Designing an antibody Fv against the co-chaperone HscB

Target, HscB from Enterobacteriaceae: MDYFTLFGLPAQYPIDLQALTIRFQDLQRQYHPDKFASGTQAEQLAAVSHSATINQAWQTLRHPLARAEYLLSLHGFDLASEQHTGTRHGVSDGTAGTARRAG

Starting Fv: VH: EVQLLESGGGLVQPGGSLRLSCAASGFIFNVFGMSWVRQAPGKGLEWVSAISGSGSSTYYADSVKGRFTISRDNSKNTLYLQMNSLRAEDTAVYYCAKAYFNWEPFYFWGQGTLVTVSS VL: DIVMTQSPDSLAVSLGERATINCKSSQSLSDDDDEINDLAWYQQKPGQPPKLLIYWDLPFDSGVPDRFSGSGSGTDFTLTISSLQAEDVAVYYCQQFLTLPWTFGQGTKVEIK

Folding the sequences together gives this model.
């Protein structure tokens, strides 16, 4: 499932940022790991993994350059050595939250 | 239900040390970054320190860097703040705060524990 | 560090009237092409810890009363309580979460007139 489909948005460069933000908040309310604290270990791990995917998709689509790179990747275009080996600073380990870089 | 309970506050002399604890329950503790936020009596909120879910990354406000150490024990669901070389300006209620996401916003707060630094 | 400045320091509003709290950041809280503001609003009632109300200009969850709304862009932000209720007496704080160290405004006390 691509990130646009995850948020129910058209796969195009122009994006409705308000709709993206509302959909992101709705998905996090549904899949936040706190909703699964009493579930099985498998349910908890799935919630953590899914919430992390939602956060990654949010960060990718909200930023113009990241969105453009992602859209190109959906059409088989790949940005050299940085496609999947690039470093994302400011994202810490072990969290389901939205990552923000320290400046 | 999420619960955060701070303890370890008290009266201490300048230059002294104190260790705060925050007992957590009702959520998957090792997944979430945690923060300490303080509030001097009658004053506003000041972020003090943050730690990642695994404990591998730590961050400090400049006012406490080198004097305070944040840590966590994920087997005990407990967050800690070791405060050394305490100063009068460290007098505050200290809250532990749980981020809804990795860094923000602070979704849930404990009740706080009072630290008083005076001669 | 991003300095957050709130105004007014205190505000007295009659029941059912609109309360408006302003917050100004020393630098923009949004990307150049992004109108999403990396800002949160908290409510703190006497003797209680802060409570998250608004982030990214949207209510945190359905438990936040509809009378609370956030708006603004760039460096100027507003929290609005459209019809003040008795339970809204509190101190309100804005907080930026764009870059470390995370910083709060000094607070605005809201009282019933």
């Amino acid at each position: 499932m691509d990130y646009f489909t995850l948020f129910g948005l058209p796969a195009q460069y122009p994006i409705d940022l308000q709709a993206l933000t509302i959909r992101f908040q709705d998905l996090q309310r549904q899949y936040h790991p706190d909703k699964f604290a009493s579930g099985t270990q498998a349910e908890q791990l799935a919630a953590v993994s899914h919430s992390a995917t939602i956060n990654q998709a949010w960060q990718t689509l909200r930023h113009p350059l990241a969105r453009a790179e992602y859209l190109l990747s959906l059409h088989g275009f790949d940005l050299a050595s940085e496609q999947h080996t690039g470093t994302r600073h400011g994202v810490s380990d072990g969290t389901a939250g939205t990552a923000r870089r320290a400046g | 239900e999420v619960q955060l309970l701070e303890s370890g506050g008290g009266l201490v002399q300048p230059g002294g040390s104190l260790r705060l604890s925050c007992a957590a329950s009702g959520f998957i503790f090792n997944v979430f970054g945690m923060s300490w936020v303080r509030q001097a009596p009658g004053k506003g909120l000041e972020w003090v320190s943050a730690i990642s879910g695994s404990g591998s990354s730590t961050y400090y406000a400049d006012s406490v860097k080198g004097r305070f150490t944040i840590s966590r024990d994920n087997s005990k669901n407990t967050l800690y703040l070791q405060m050394n070389s305490l100063r009068a300006e460290d007098t505050a209620v200290y809250y532990c705060a749980k981020a809804y996401f990795n860094w923000e916003p602070f979704y849930f707060w404990g009740q706080g524990t009072l630290v008083t630094v005076s001669s | 560090d991003i300095v957050m400045t709130q105004s007014p320091d205190s505000l007295a509003v009659s029941l059912g009237e609109r309360a408006t709290i302003n917050c100004k950041s020393s630098q923009s809280l949004s990307d150049d092409d992004d109108e999403i503001n990396d800002l949160a609003w908290y409510q703190q009632k006497p003797g209680q810890p802060p409570k998250l109300l608004i982030y990214w200009d949207l209510p945190f969850d359905s438990g936040v009363p509809d009378r609370f709304s956030g708006s603004g862009s760039g460096t100027d932000f507003t929290l609005t309580i459209s019809s003040l209720q008795a339970e809204d007496v509190a101190v309100y704080y804005c907080q930026q979460f764009l870059t470390l160290p995370w910083t709060f405004g000094q607070g605005t006390k809201v009282e019933i007139k």

The site spans the target's helical residues L17 to P64 and the stretch from D93 to A102. The heavy chain meets target H32, P33, D34 and D93, while the light chain covers L17, T21, F24, W58 and R62. Numbering is sequential along each chain. All structures and outcomes here are model predictions, untested by experiment.

Step 1. Light Y55T+T99M+L100F changes a framework tyrosine against target Q25, a threonine grazing R101 and a leucine on A102. The result is expected to be a stronger binder, and the edits are kept. The pose shifts: light T55 hydrogen-bonds to target Q25, M99 lies against R101, and F100 against G97. The new bond and larger nonpolar side chains may both help.

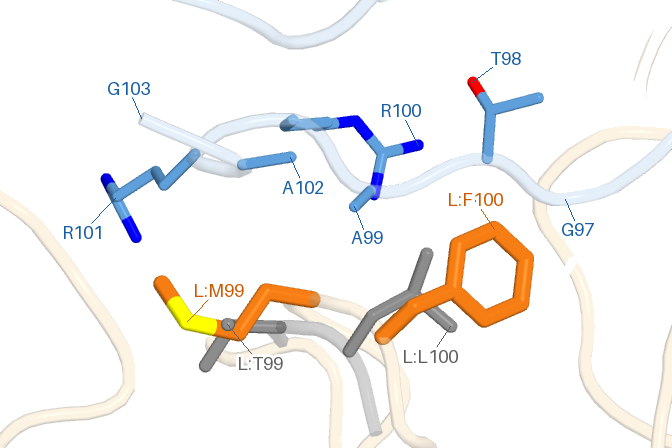
Light L100F+T99M near target G97, R101 and A102, with old side chains gray, new ones orange and target residues blue. These views use one predicted model apiece and draw its polar contacts as dashes; the discussion ignores those that don't recur across predictions.

Step 2. Light I36V+W56V shrinks an isoleucine touching target L17, W58 and R62 and a tryptophan touching T21, F24 and W58. This scores below the best design so far. No reliable pose emerges, perhaps because valines cannot cover this largely hydrophobic patch.

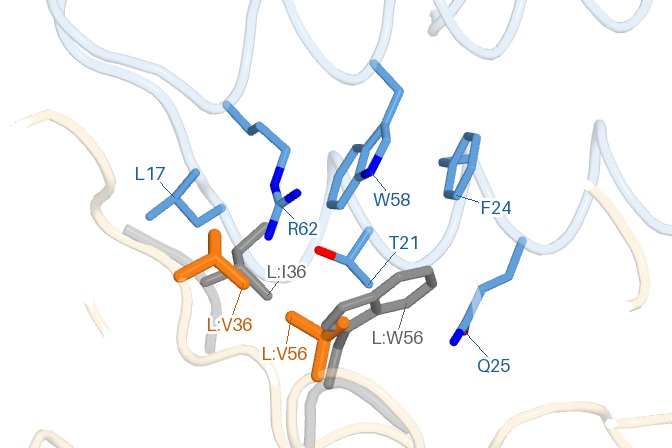
Light I36V+W56V with target L17, F24 and W58.

Step 3. Heavy F32D + light L98I replaces a ring on target P33 and a leucine that touches R101 and shares a backbone hydrogen bond with R100. Predicted binding is about unchanged, and neither edit is kept. In a shifted pose, heavy D32 hydrogen-bonds to target H32 but approaches the like-charged D34, while light I98 only brushes R101. Gains and losses may cancel.

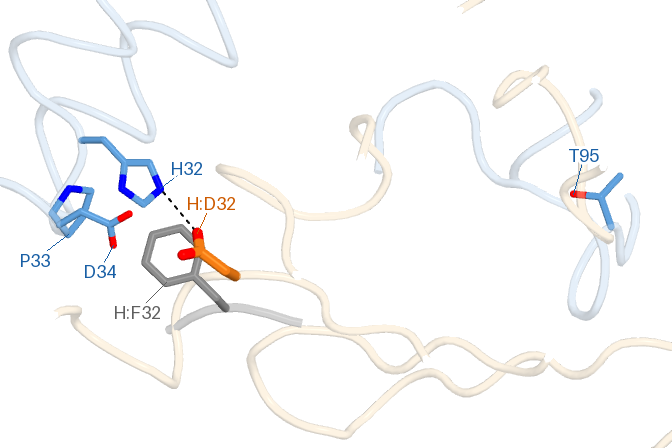
Heavy F32D beside target H32, P33 and D34.

Step 4. Heavy N102D+E104Q alters an asparagine resting on target T95 and a glutamate skimming Q25. The pair scores far above the best design so far and is carried forward. Heavy D102 lies against target G94 and hydrogen-bonds to the T95 backbone, while heavy Q104 bonds to target Q28 and N55. Carboxylates accept backbone hydrogen bonds well, and amides can both donate and accept, so either edit could contribute.

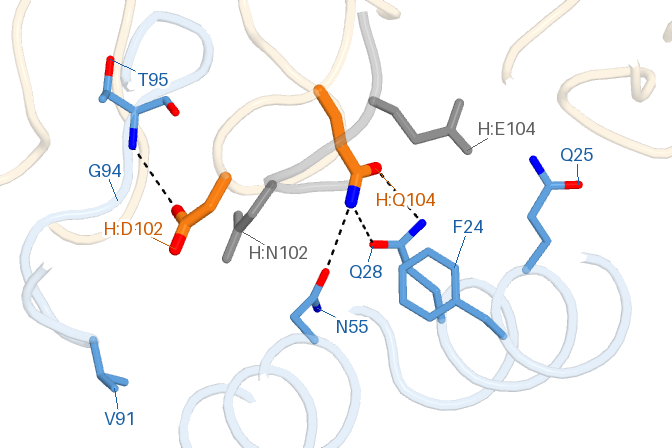
Heavy N102D+E104Q among target Q28, N55, G94 and T95.

Step 5. Light T55Y+W102Y restores tyrosine where threonine hydrogen-bonds to target Q25, and replaces a tryptophan grazing A96 and G97. A weaker binder is expected. Light Y55 merely rests on target Q25, light Y102 makes no lasting contact, and heavy Q104 loses target N55. A compact side chain may suit light 55 better than a ring.

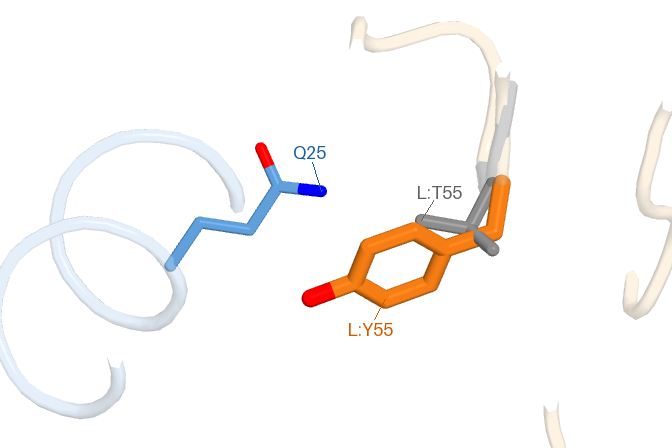
Light T55Y next to target Q25.

Step 6. Heavy Y100F + light D33N removes the hydroxyl from a ring on target Q28 and H32, and the charge from an aspartate on P64. The variant scores below the best design so far. Heavy F100 keeps the tyrosine's contacts and adds target R29, whereas light N33 nearly leaves P64, making the lost aspartate the likelier cause.

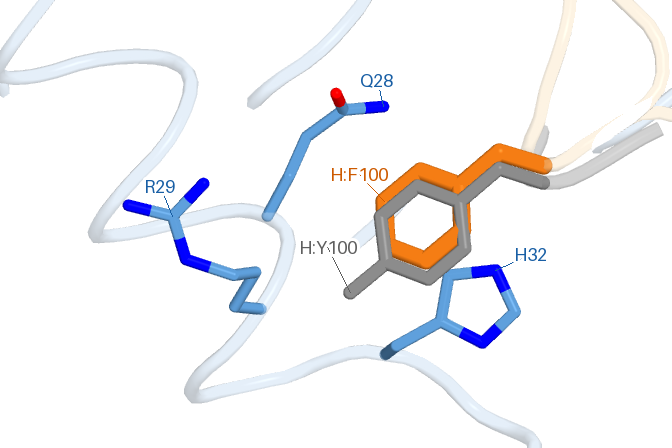
Heavy Y100F with target Q28, R29 and H32.

Step 7. Heavy D102E + light D38G lengthens the acid bonded to the target T95 backbone and removes the side chain salt-bridged to R62. The design is expected to be a far weaker binder. It has no dependable pose; losing the charge pair and crowding the backbone bond are both plausible causes.

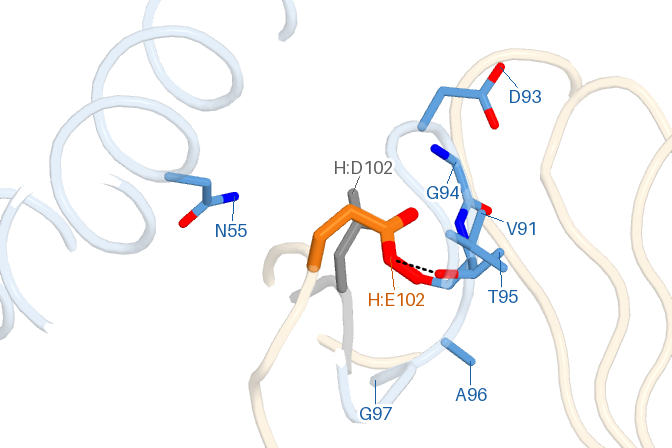
Heavy D102E near target G94, T95 and A96.

Step 8. Heavy D102E + light D33N again changes the aspartates at target T95 and P64. This combination scores below the best design so far. Heavy E102 loses the backbone bond, probably through its extra length, and light N33 loses steady contact. The milder decline suggests that light D38G added to the damage in step 7.

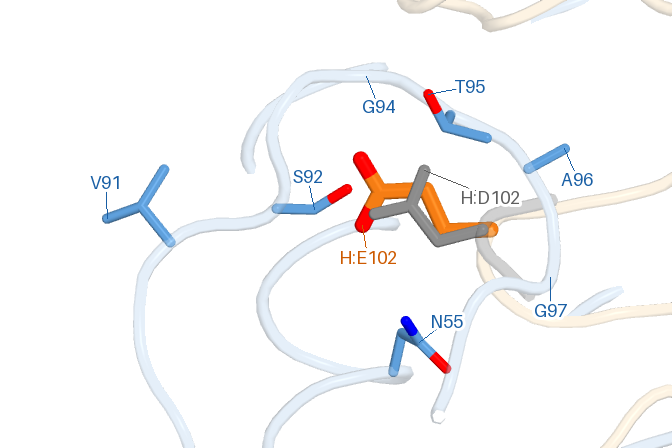
Heavy D102E with target N55, G94 and A96.

Step 9. Heavy G53F + light D33G+D61E edits a glycine skimming target G94, the aspartate on P64 and another barely reaching R29. The expectation is a weaker binder. The pose moves, heavy F53 meets target S92, light E61 stays marginal and light G33 makes no stable contact. As in steps 6 and 8, losing light D33 accompanies a decline, though never in isolation.

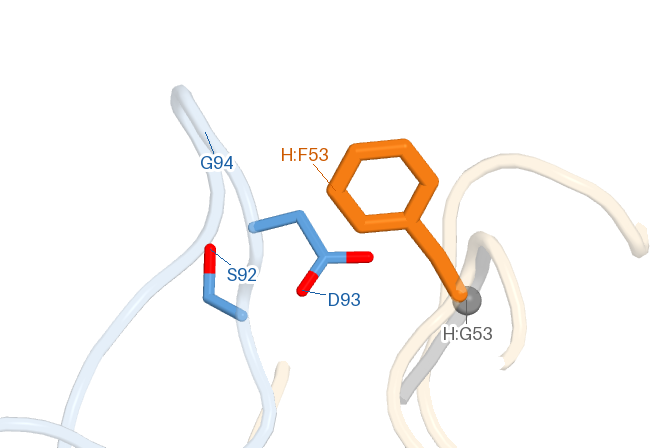
Heavy G53F beside target S92, D93 and G94.

Step 10. Heavy F27R+Y59L + light E35F changes residues that only brush the target, at D34 and A37, G97, and L17 respectively. Together they score far below the best design so far. Heavy R27 gains target A37, light F35 gains L17, and heavy L59 sits clear. However, heavy I28 and F32 lose contacts, and heavy K98 loses its salt bridge to target D34. Heavy F27 may be needed to support its loop.

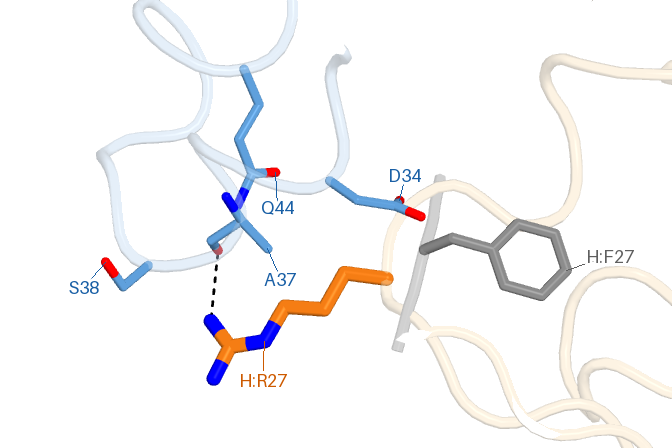
Heavy F27R near target D34, A37 and Q44.

Step 11. Heavy S54F + light I36R replaces a serine with no steady contact at this stage and the isoleucine on target L17, W58 and R62. A much weaker binder is expected. No pose is trustworthy. Arginine would bring positive charge to a hydrophobic patch beside target R62, although the bulky phenylalanine could also interfere.

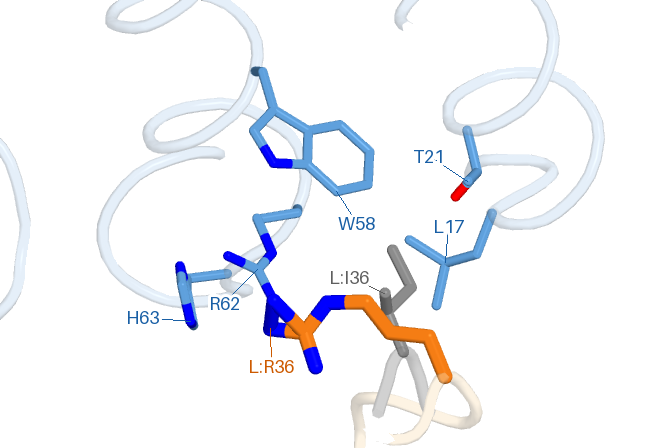
Light I36R with target L17, W58 and R62.

Step 12. Heavy K98R+W103S + light D34V alters the lysine paired with target D34, a tryptophan on N55 and Q59, and an aspartate bonded to R62 and H63. This scores level with the best design so far and is set aside. Heavy R98 preserves the salt bridge, heavy S103 makes little contact, and light V34 rests on target R62 and H63. The tryptophan appears dispensable.

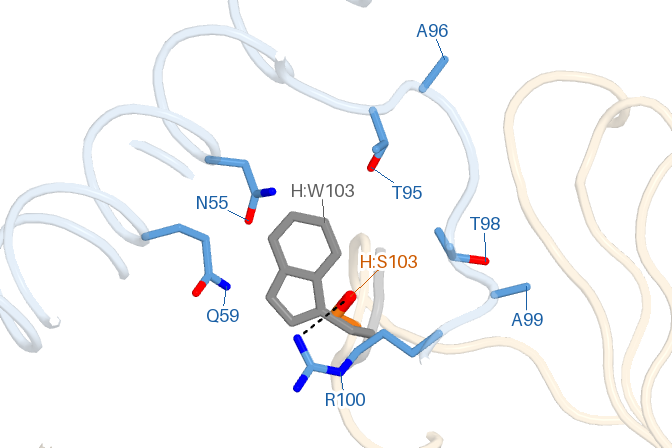
Heavy W103S near target N55, Q59, T98 and A99.

Step 13. Heavy Y59R+A99S + light I36L changes a tyrosine grazing target G97, an alanine on A96 and the isoleucine on L17, W58 and R62. The variant is expected to be a weaker binder. Light L36 retains the isoleucine's contacts, but neither new heavy residue engages, and heavy Y100 loses its backbone bond to target H32. The cost may therefore lie in the heavy chain.

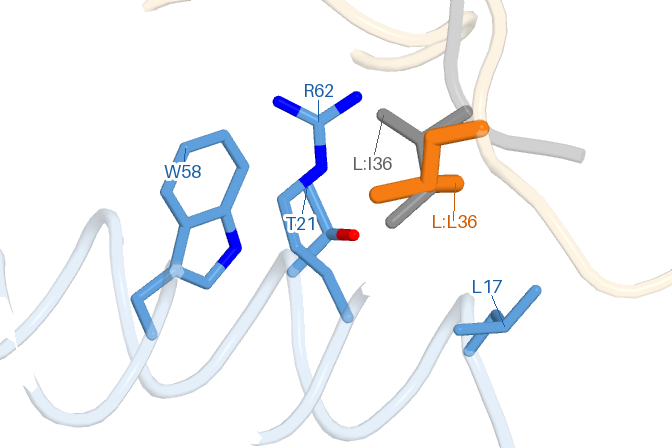
Light I36L against target L17, W58 and R62.

Step 14. Heavy Y100L+W103Y replaces the rings on target Q28 and H32 and on N55 and Q59. The pair scores far below the best design so far. Heavy L100 touches only target H32, without the backbone bond; heavy Y103 moves to target H89; and heavy Q104 loses its bond to target Q28. The loop's hold around Q28 and H32 probably matters.

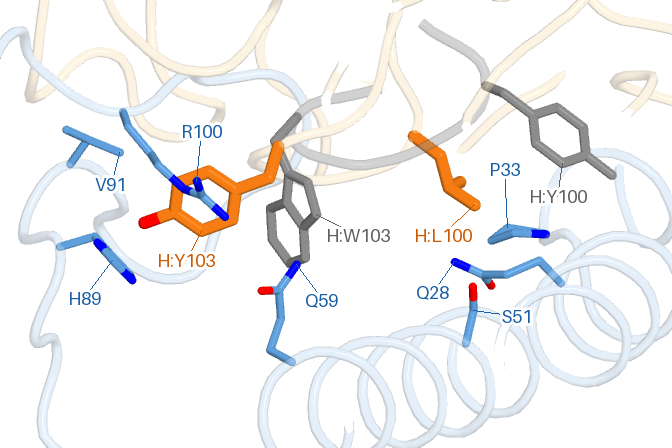
Heavy W103Y+Y100L with target Q28, Q59 and H89.

Step 15. Heavy G26Y+Y100R changes a glycine skimming target A37 and the tyrosine on Q28 and H32. Predicted binding hardly moves, and the edits are dropped. Heavy Y26 stays peripheral. Heavy R100 keeps the packing and backbone bond despite the like-charged target R29 nearby, suggesting that reach matters more here than aromaticity.

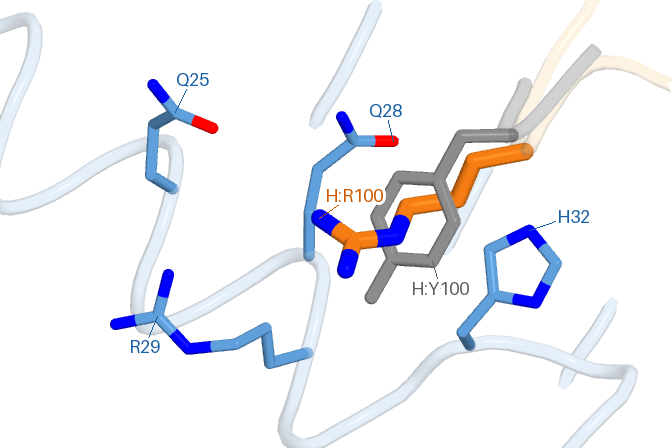
Heavy Y100R beside target Q28, R29 and H32.

Step 16. Heavy W103G + light T55I removes the ring on target N55 and Q59 and replaces the threonine bonded to Q25. The design is expected to be a stronger binder, and both edits stay. Heavy G103 and light I55 barely reach the target, and heavy Q104 loses its bond to target N55. The contacts do not explain the gain, though glycine might let the loop settle more easily.

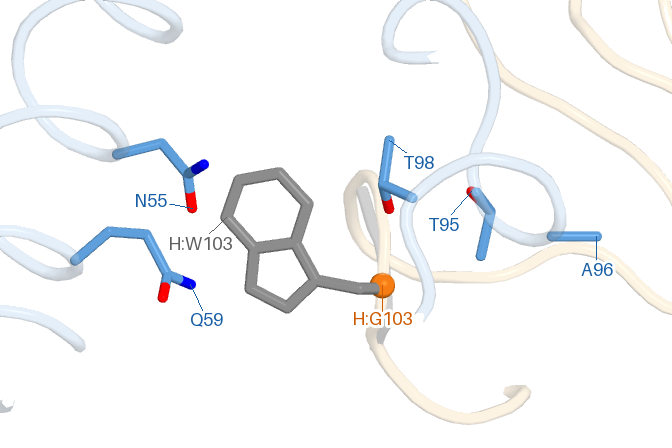
Heavy W103G near target N55, Q59, T95 and T98.

The best design overall, from step 16, scores far above the start and has a confidently predicted interface. It carries heavy N102D+W103G+E104Q and light Y55I+T99M+L100F.

Final Fv: VH: EVQLLESGGGLVQPGGSLRLSCAASGFIFNVFGMSWVRQAPGKGLEWVSAISGSGSSTYYADSVKGRFTISRDNSKNTLYLQMNSLRAEDTAVYYCAKAYFDGQPFYFWGQGTLVTVSS VL: DIVMTQSPDSLAVSLGERATINCKSSQSLSDDDDEINDLAWYQQKPGQPPKLLIIWDLPFDSGVPDRFSGSGSGTDFTLTISSLQAEDVAVYYCQQFLMFPWTFGQGTKVEIK

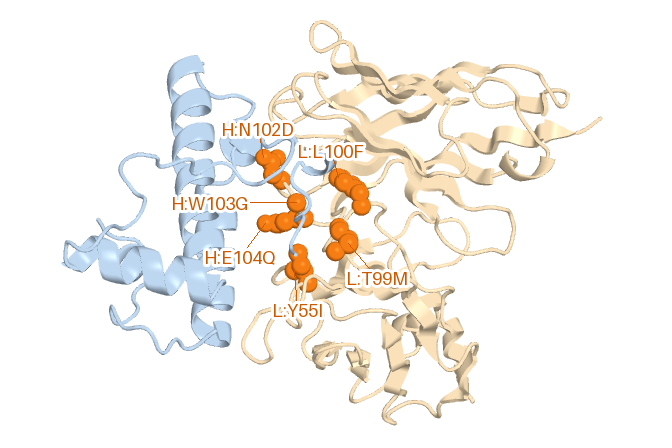
The final complex, with the target pale blue, the binder pale orange and side chains that differ from the start as orange spheres.

Since edits always come in groups, the preferences of single positions are inferences. The predictions favor substantial hydrophobic side chains at light 36 and 56, covering target L17, T21, F24 and W58, with light D38 paired to target R62. In the heavy chain they favor a short acid at 102 for the target T95 backbone, an amide at 104 for target Q28, and a positive charge at 98 for target D34. Heavy 100 appears to need a side chain that spans target Q28 and H32 while its backbone bonds to H32. Heavy 103 can be minimal, and compact branched residues suit light 55.

The predictions argue against shrinking or charging the light chain's hydrophobic patch, lengthening heavy D102, removing light D33 or D38, and trading heavy F27 for new contacts at the rim.